Designing a minibinder against a restriction-modification specificity domain

A phenylalanine sits in a loop at one end of this binding site, beside a helix bearing both oily and charged side chains. The target is a type I restriction modification DNA specificity domain-containing protein from the Terrabacteria group, and the binder has 63 residues in three helices. Nothing here was measured: every structure and every effect on binding is a model's prediction.

Target sequence: MGEKELIPAIRFKGFTDPWEQRKISNYLQESKIEGGSGDVAQKLTVKLWGKGVVKKNDYGGSKSTKYFRREAGQFIYSKLDFLNGAFGVIPNELAGYESTADLPAFDVTSLNAKYLLLFVSQEKFYIKQGMIADGSRKAKRIHVGTFLTMPVLVPTLEEQNVIVATFNELESLIALHQRKLTVRANLLFRWGL

Starting binder: SIPAAFFVRFLVLASENKDDPEIRKKAIKYLNKYFDVDIDEDDVDDVLDDVMNEIKKEAEKLR

Predicted structure:
Amino acid sequence: MGEKELIPAIRFKGFTDPWEQRKISNYLQESKIEGGSGDVAQKLTVKLWGKGVVKKNDYGGSKSTKYFRREAGQFIYSKLDFLNGAFGVIPNELAGYESTADLPAFDVTSLNAKYLLLFVSQEKFYIKQGMIADGSRKAKRIHVGTFLTMPVLVPTLEEQNVIVATFNELESLIALHQRKLTVRANLLFRWGL
Amino acid sequence: SIPAAFFVRFLVLASENKDDPEIRKKAIKYLNKYFDVDIDEDDVDDVLDDVMNEIKKEAEKLR
């Protein structure tokens, strides 16, 4: 079935090539660098609905729980919260932090990892693919083997980079808007008005 | 699509920030920079209305 554009032919300037469907496995290799046990590991977790990768301030875990070391730029998802949009890319400040096998991480090649994050964070992707794999909205774990078979639409790397750059500028505008509201409120407070 | 979603988000930012020239000008600048359009401040609300009407038409086709 051909894809219907809600706004026909809206593309980034200069890009006319059709997007190609590929398997995610073409671009991801699972990373299993051995880390510490749960009682000593510096832990990270993946927030729901694309809210990113954050450190987990969890003091004291089980010595029997195996953790794996993660590196900046790796793609990561939550097996349990796949249907809740729990995807991320490991930021530089969390390089070397660790997660269990329930938060698997992958080296990304021949694909912009942040583009992949944007693609899989679409509700229509993760709801549809998670329901196909599990048959319900209360999906159990979406295992690595299943995730790697899922389709991704892949523009040229140049277009992927423009998509990511555009997203970064959009986020900057949203942050600027909220910052200006905070500054205005602080000025009014300072003057006692 | 991802490009369409970003297009709409910039338009909404421009439309909702009529009283904030920094945000409004940047949103319009990025629209013209990244998309093959030529939008000025006077066009924003009309373009947004056209886009929203097209989204409604496409949604009705899928019913």

Each mutant is made from the best design so far, called the reference, and compared with it. All changes are in the binder, and the residues they contact are the target's.

1. The first mutant combines Phe10Met and Tyr30Leu. Phe10, on helix 1, rests against target Thr166 and Leu170, and Tyr30, on helix 2, against Glu169 and Leu173. Is this binder stickier? No, it is predicted to be about equally sticky, so the reference stays. Met10 keeps only Leu170 and Leu30 only Glu169, suggesting that the two rings together are dispensable.

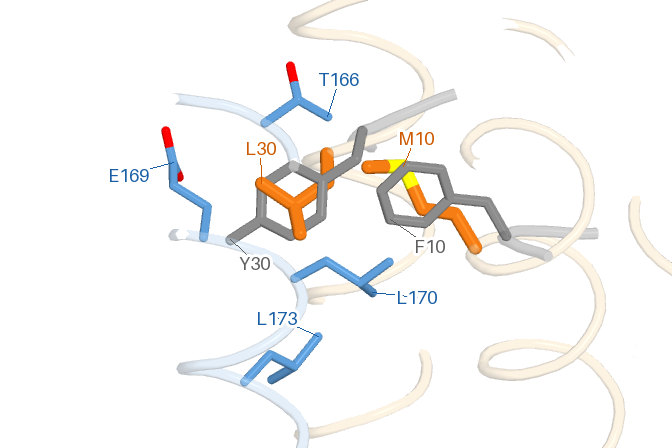
Tyr30Leu and Phe10Met near target Thr166, Glu169, Leu170 and Leu173, with old side chains gray, new ones orange and target residues blue. Here and below, any dashes link polar atoms that lie close in one sampled model; the text goes by what most predictions agree on, which may be fewer bonds.

2. Next come Pro3Ile, Phe6Met and Tyr30Ile. Pro3 touches target Ile10, Phe12 and Trp19; Phe6 touches Ile163, Thr166 and Phe167; Tyr30 touches Glu169 and Leu173. True or false: the binder becomes weaker? False, it is predicted to be stronger, and this mutant becomes the reference. Ile3 adds target Arg11 and Ile163, Met6 adds Phe12, and Ile30 keeps only Glu169. Fuller filling of the hydrophobic patch may explain the gain, though no single change can claim it.

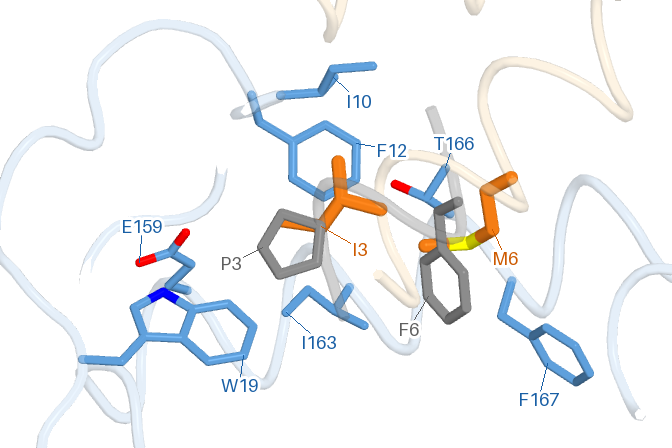
Phe6Met and Pro3Ile among target Ile10, Phe12, Trp19, Ile163 and Phe167.

3. Ala27Glu replaces a helix 2 residue that just grazes target Leu173. Does it leave binding unchanged? No, predicted binding goes down, and the change is dropped. The model cannot place this mutant with confidence, so any reason is a guess, but a long, charged side chain may fit poorly beside a leucine.

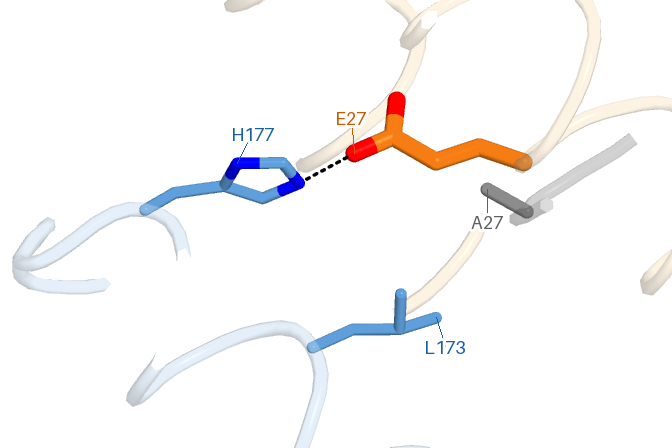
Ala27Glu near target Leu173 and His177.

4. Phe10Leu alters a ring that now touches target Thr166, Glu169, Leu170 and Leu173. Is that a gain, a loss or neutral for binding? A predicted gain, and the new reference. Leu10 touches only Leu170, but binder Lys33 recovers a salt bridge to target Glu169 that vanished in mutant 2. The smaller side chain may let its neighbours settle more comfortably.

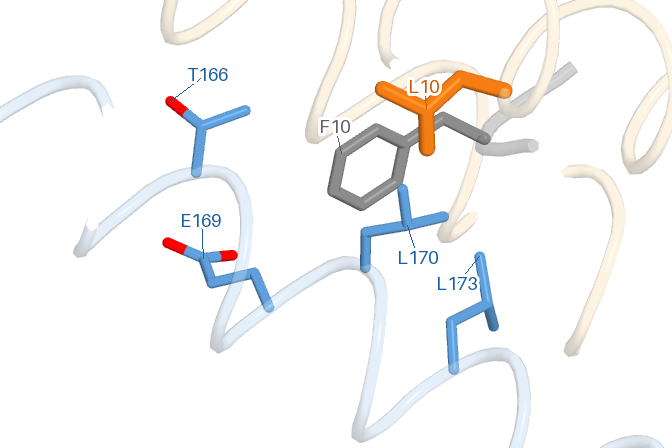
Phe10Leu beside target Thr166, Glu169, Leu170 and Leu173.

5. Ile55Leu changes a helix 3 residue that brushes target Leu6. Keep or toss? Either, since predicted binding is about the same; the reference retains Ile55. Leu55 makes no lasting contact, so this peripheral position probably contributes little.

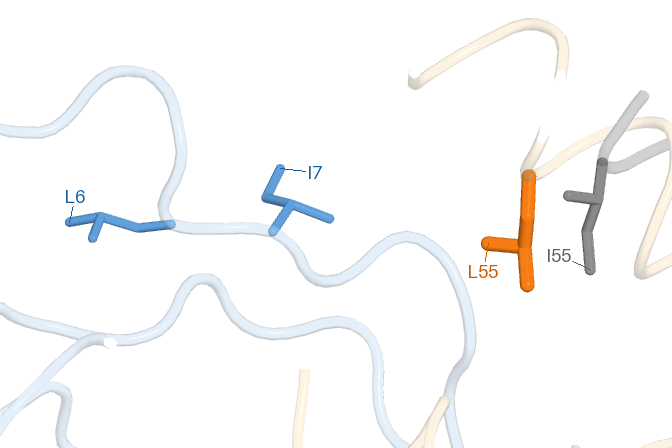
Ile55Leu near target Leu6 and Ile7.

6. Ile2Ala and Arg9Phe both fall on helix 1. Ile2 lies against target Leu118, Phe119 and Gln122, and Arg9 along Leu170 and Ile174. Do they make the binder stickier? No, it is predicted to be far less sticky, and both are dropped. Ala2 loses its hydrophobic partners, while Phe9 reaches further, to target Arg184 and Ala185. The binder shifts, breaking the hydrogen bond from its Asn17 to target His177 and the salt bridge from its Asp20 to target Lys180. Either change could be responsible.

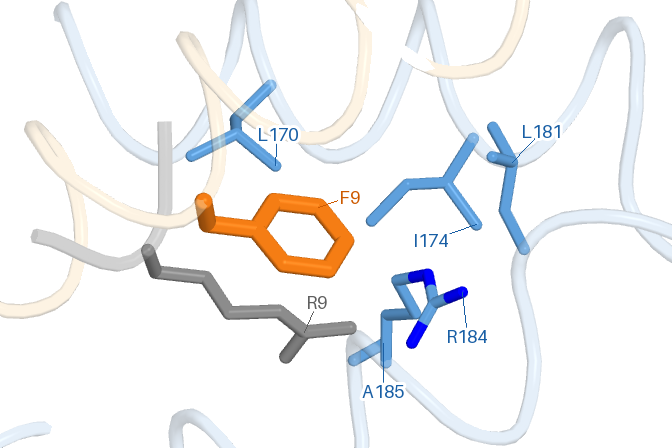
Arg9Phe with target Leu170, Ile174, Arg184 and Ala185.

7. This mutant pairs Ala4Ser with Phe35Leu. Ala4 touches target Ile10, and Phe35, in the loop after helix 2, touches Ile10, Phe12 and Thr166. True or false: binding weakens? True, and by a large predicted margin, so neither is kept. Ser4 hardly reaches Ile10, and Leu35 holds only Phe12. Both withdraw nonpolar surface from target Ile10, a plausible shared cause.

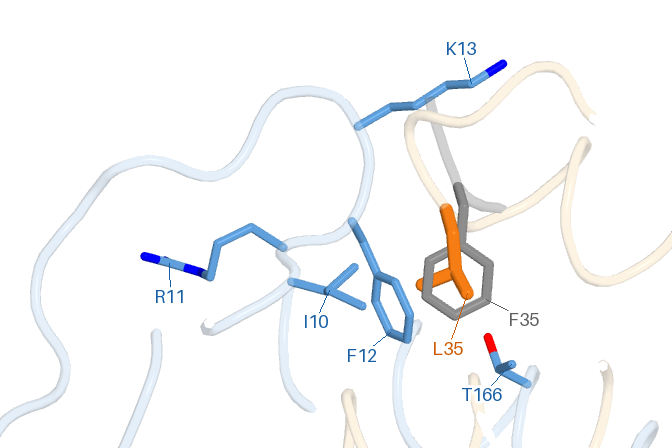
Phe35Leu near target Ile10, Phe12 and Thr166.

8. Now Ala4Val comes with Lys29Ser. Ala4 touches target Ile10, whereas Lys29, on helix 2, has no regular partner. Is binding unchanged? No, predicted binding goes up, and this becomes the reference. Val4 meets target Ile7, Ser29 stays clear of the target, and binder Ile30 picks up target Leu173. Valine's extra hydrophobic bulk is the likelier contributor, though it is not tested alone.

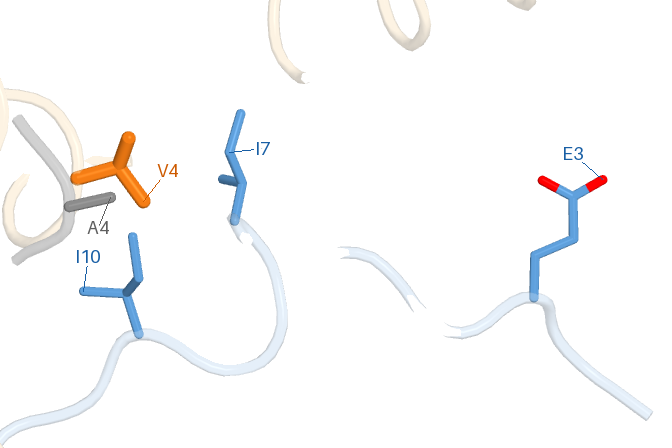
Ala4Val near target Glu3, Ile7 and Ile10.

9. Ile23Gly, Tyr34Ile and Asp36Val arrive together. Ile23, on helix 2, nestles among target Leu173, Leu176, His177 and Lys180. Tyr34, at that helix's end, touches Phe12, Ala165 and Thr166, hydrogen-bonds to Glu169, and makes a backbone hydrogen bond with Lys13. Loop residue Asp36 touches Lys13 and bonds to Arg11 through the backbone. Gain, loss or neutral? A large predicted loss, so all are dropped. Gly23 only skims His177, Ile34 keeps just Phe12 and the backbone bond, and Val36 loses the Arg11 bond. The binder shifts, probably because both ends of helix 2 lose their grip.

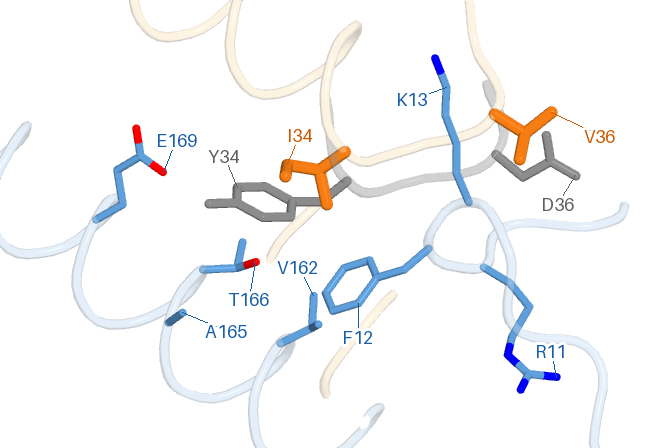
Tyr34Ile and Asp36Val with target Arg11, Phe12, Lys13, Thr166 and Glu169.

10. Consider Ile3Ala, Arg9His and Tyr34Asp. Ile3 touches target Arg11, Phe12, Trp19 and Ile163; Arg9 touches Leu170 and Ile174; Tyr34 spans from Phe12 to Glu169. Keep or toss? Toss, as predicted binding worsens sharply. Ala3 reaches only Ile10 and Phe12, His9 adds Ala185, and the binder moves. Asp34 hydrogen-bonds to Thr166 but brings a negative charge close to Glu169. Repulsion and poorer hydrophobic filling may both contribute.

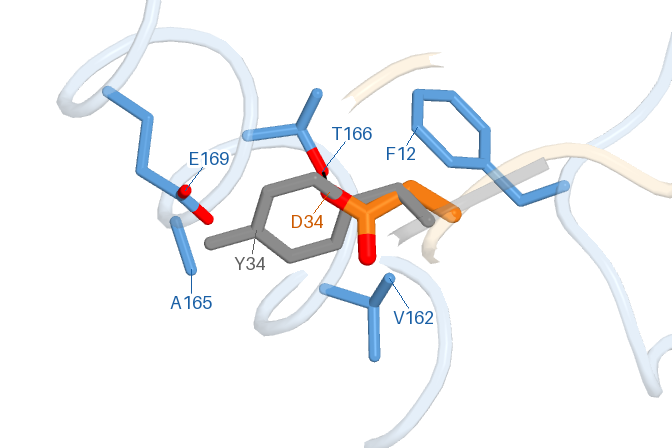
Tyr34Asp near target Phe12, Thr166 and Glu169.

11. Tyr34Gly, on its own, removes the side chain that touches target Phe12, Ala165, Thr166 and Glu169. Is the binder stickier? No, it is predicted to be less sticky, so Tyr34 stays. Only its backbone bond to target Lys13 survives, and binder Asn32 loses its own bond to that residue. Tyrosine probably suits this spot by offering both a ring for packing and a hydroxyl for Glu169, and glycine may also loosen the helix.

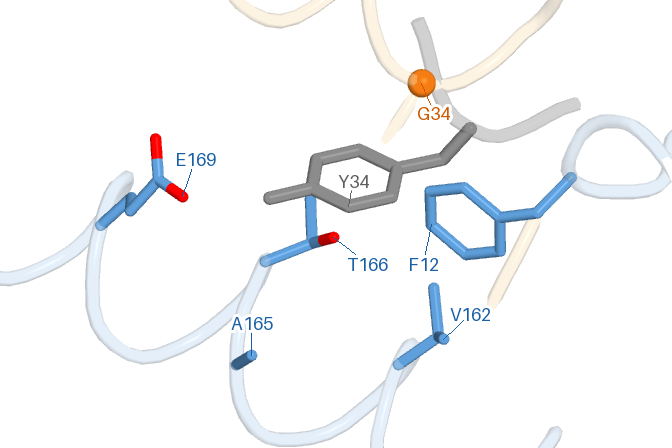
Tyr34Gly with target Phe12, Ala165, Thr166 and Glu169.

12. Ile3Tyr and Phe7Leu alter helix 1, where Ile3 touches target Arg11, Phe12, Trp19 and Ile163, and Phe7 touches Ile10. True or false: this makes a weaker binder? True, it is predicted to be much weaker, and is discarded. Tyr3 adds Ile10 and a hydrogen bond to Glu159, and Leu7 still meets Ile10. However, the binder shifts, and its Met6 loses target Ile163 and Leu170. Tyrosine may be too bulky here, although Phe7Leu could share the blame.

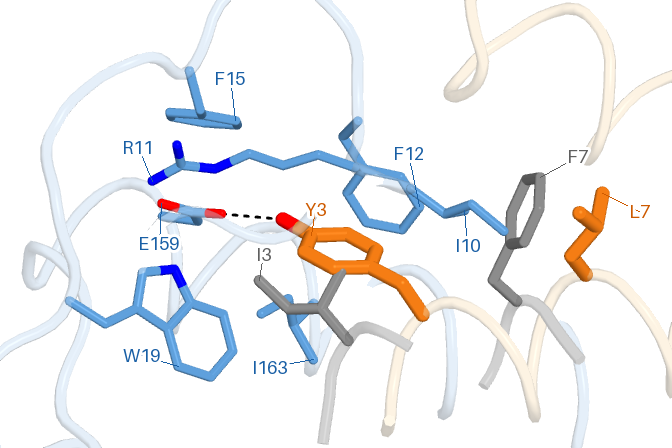
Ile3Tyr and Phe7Leu near target Ile10, Phe12, Trp19, Glu159 and Ile163.

13. Ile23Leu, Lys26Leu and Lys33Glu run along helix 2. Ile23 touches target Leu173, Leu176, His177 and Lys180; Lys26 leans on Leu173; Lys33 forms a salt bridge with Glu169. Do they leave binding unchanged? No, predicted binding drops steeply, and none is kept. Leu23 trades Leu176 and Lys180 for Arg179, Leu26 keeps Leu173, and Glu33 cannot pair with Glu169. The binder shifts, losing its polar links to target His177 and Lys180. Charge reversal and the altered shape at 23 are both suspects.

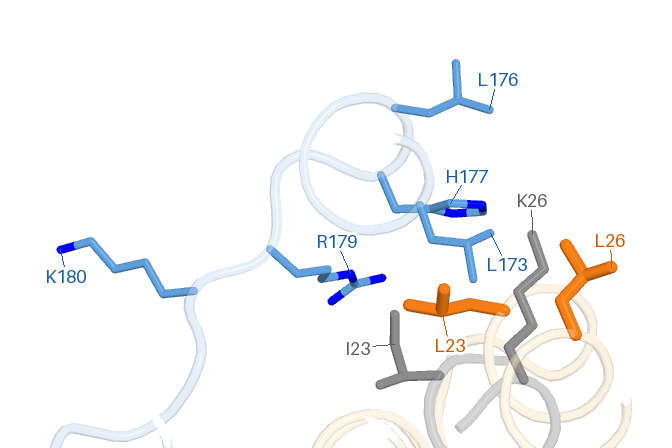
Ile23Leu and Lys26Leu beside target Leu173, Leu176, His177, Arg179 and Lys180.

14. Leu10Phe restores the starting residue where leucine touches only target Leu170. Gain, loss or neutral? A large predicted loss, so Leu10 stays. The ring adds target Thr166 and Leu173, but binder Tyr34 loses target Ala165 and Thr166. As mutant 4 also suggests, phenylalanine here seems to get in its neighbours' way despite touching more of the target.

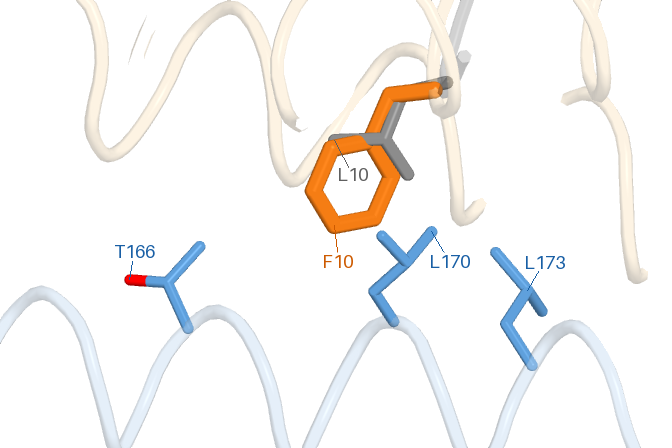
Leu10Phe with target Thr166, Leu170 and Leu173.

15. Val51Ile and Glu54Trp enlarge two helix 3 residues. Val51 lightly brushes target Ile7 and Ile10, and Glu54 rests against Ile7. Keep or toss? Toss; binding is expected to worsen. Ile51 settles against Ile10, while Trp54 leaves Ile7 for Ala9. These contacts do not clearly explain the decline.

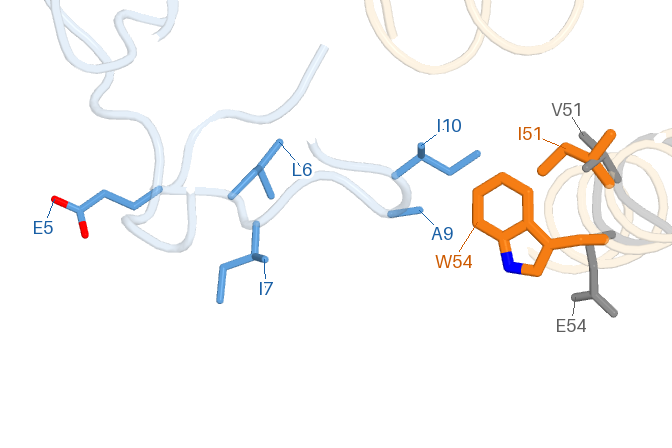
Glu54Trp and Val51Ile near target Ile7, Ala9 and Ile10.

16. Lys25Asp comes with Phe35Trp. Lys25, on helix 2, has no consistent target partner, while Phe35 touches target Ile10, Phe12 and Thr166. Is this binder stickier? Yes, it is predicted to be, and it becomes the reference. Trp35 keeps those contacts and adds target Arg11, although binder Asp36 loses its backbone bond to that residue. The broader ring probably covers the target loop better, but Asp25, which makes no steady contact, could help indirectly.

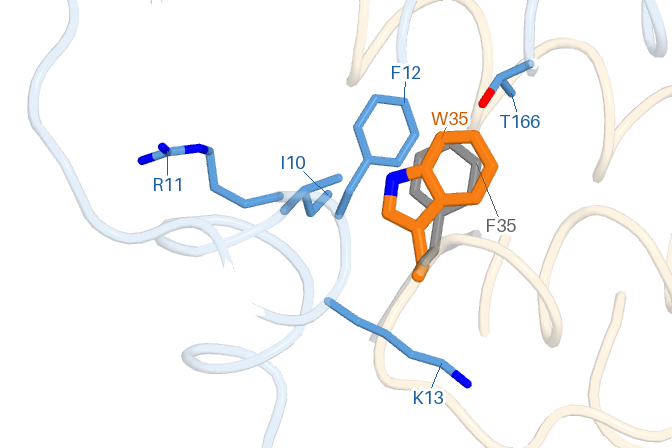
Phe35Trp with target Ile10, Arg11, Phe12 and Thr166.

Mutant 16 is the best design overall, predicted to bind far better than the start and with a confidently modelled interface. It carries Pro3Ile, Ala4Val, Phe6Met, Phe10Leu, Lys25Asp, Lys29Ser, Tyr30Ile and Phe35Trp.

Final binder: SIIVAMFVRLLVLASENKDDPEIRDKAISILNKYWDVDIDEDDVDDVLDDVMNEIKKEAEKLR

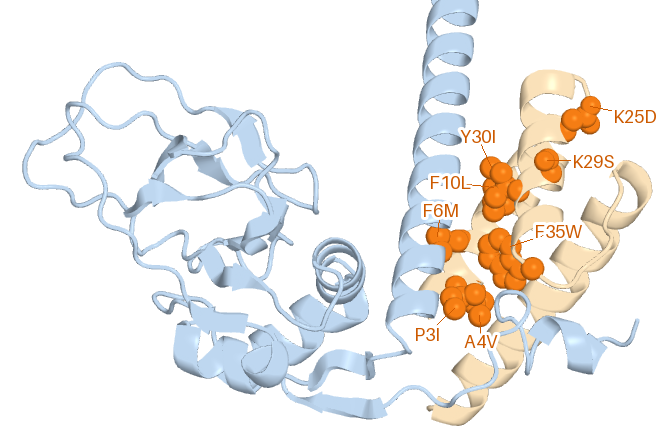
The final complex, with the target pale blue, the binder pale orange, and side chains that differ from the start as orange spheres.

What does this target want from a binder? The predictions favor medium-sized hydrophobic side chains along helix 1: Ile2 against target Leu118 and Phe119, Ile3 against Phe12 and Trp19, Val4 near Ile10, Met6 against Ile163 and Phe167, and Leu10 against Leu170. They favor aromatic residues by the target loop, with binder Tyr34 linking target Phe12 to Glu169 and binder Trp35 covering target Ile10 through Phe12. The best design also retains binder Ile23 against target Leu173 and Leu176, lysines facing target Glu169, acidic residues facing target Lys180, and a hydrogen bond from binder Asn17 to target His177.

Single changes give the clearest predicted warnings: avoid phenylalanine at binder position 10, glutamate at 27 and glycine at 34. Combined changes argue more tentatively against shrinking positions 2, 3, 23 or 35, putting tyrosine at 3, replacing Arg9, adding bulk to helix 3, or bringing negative charge near target Glu169. Overall, the predictions favor side chains that fit without displacing their neighbours over those that simply touch more of the target.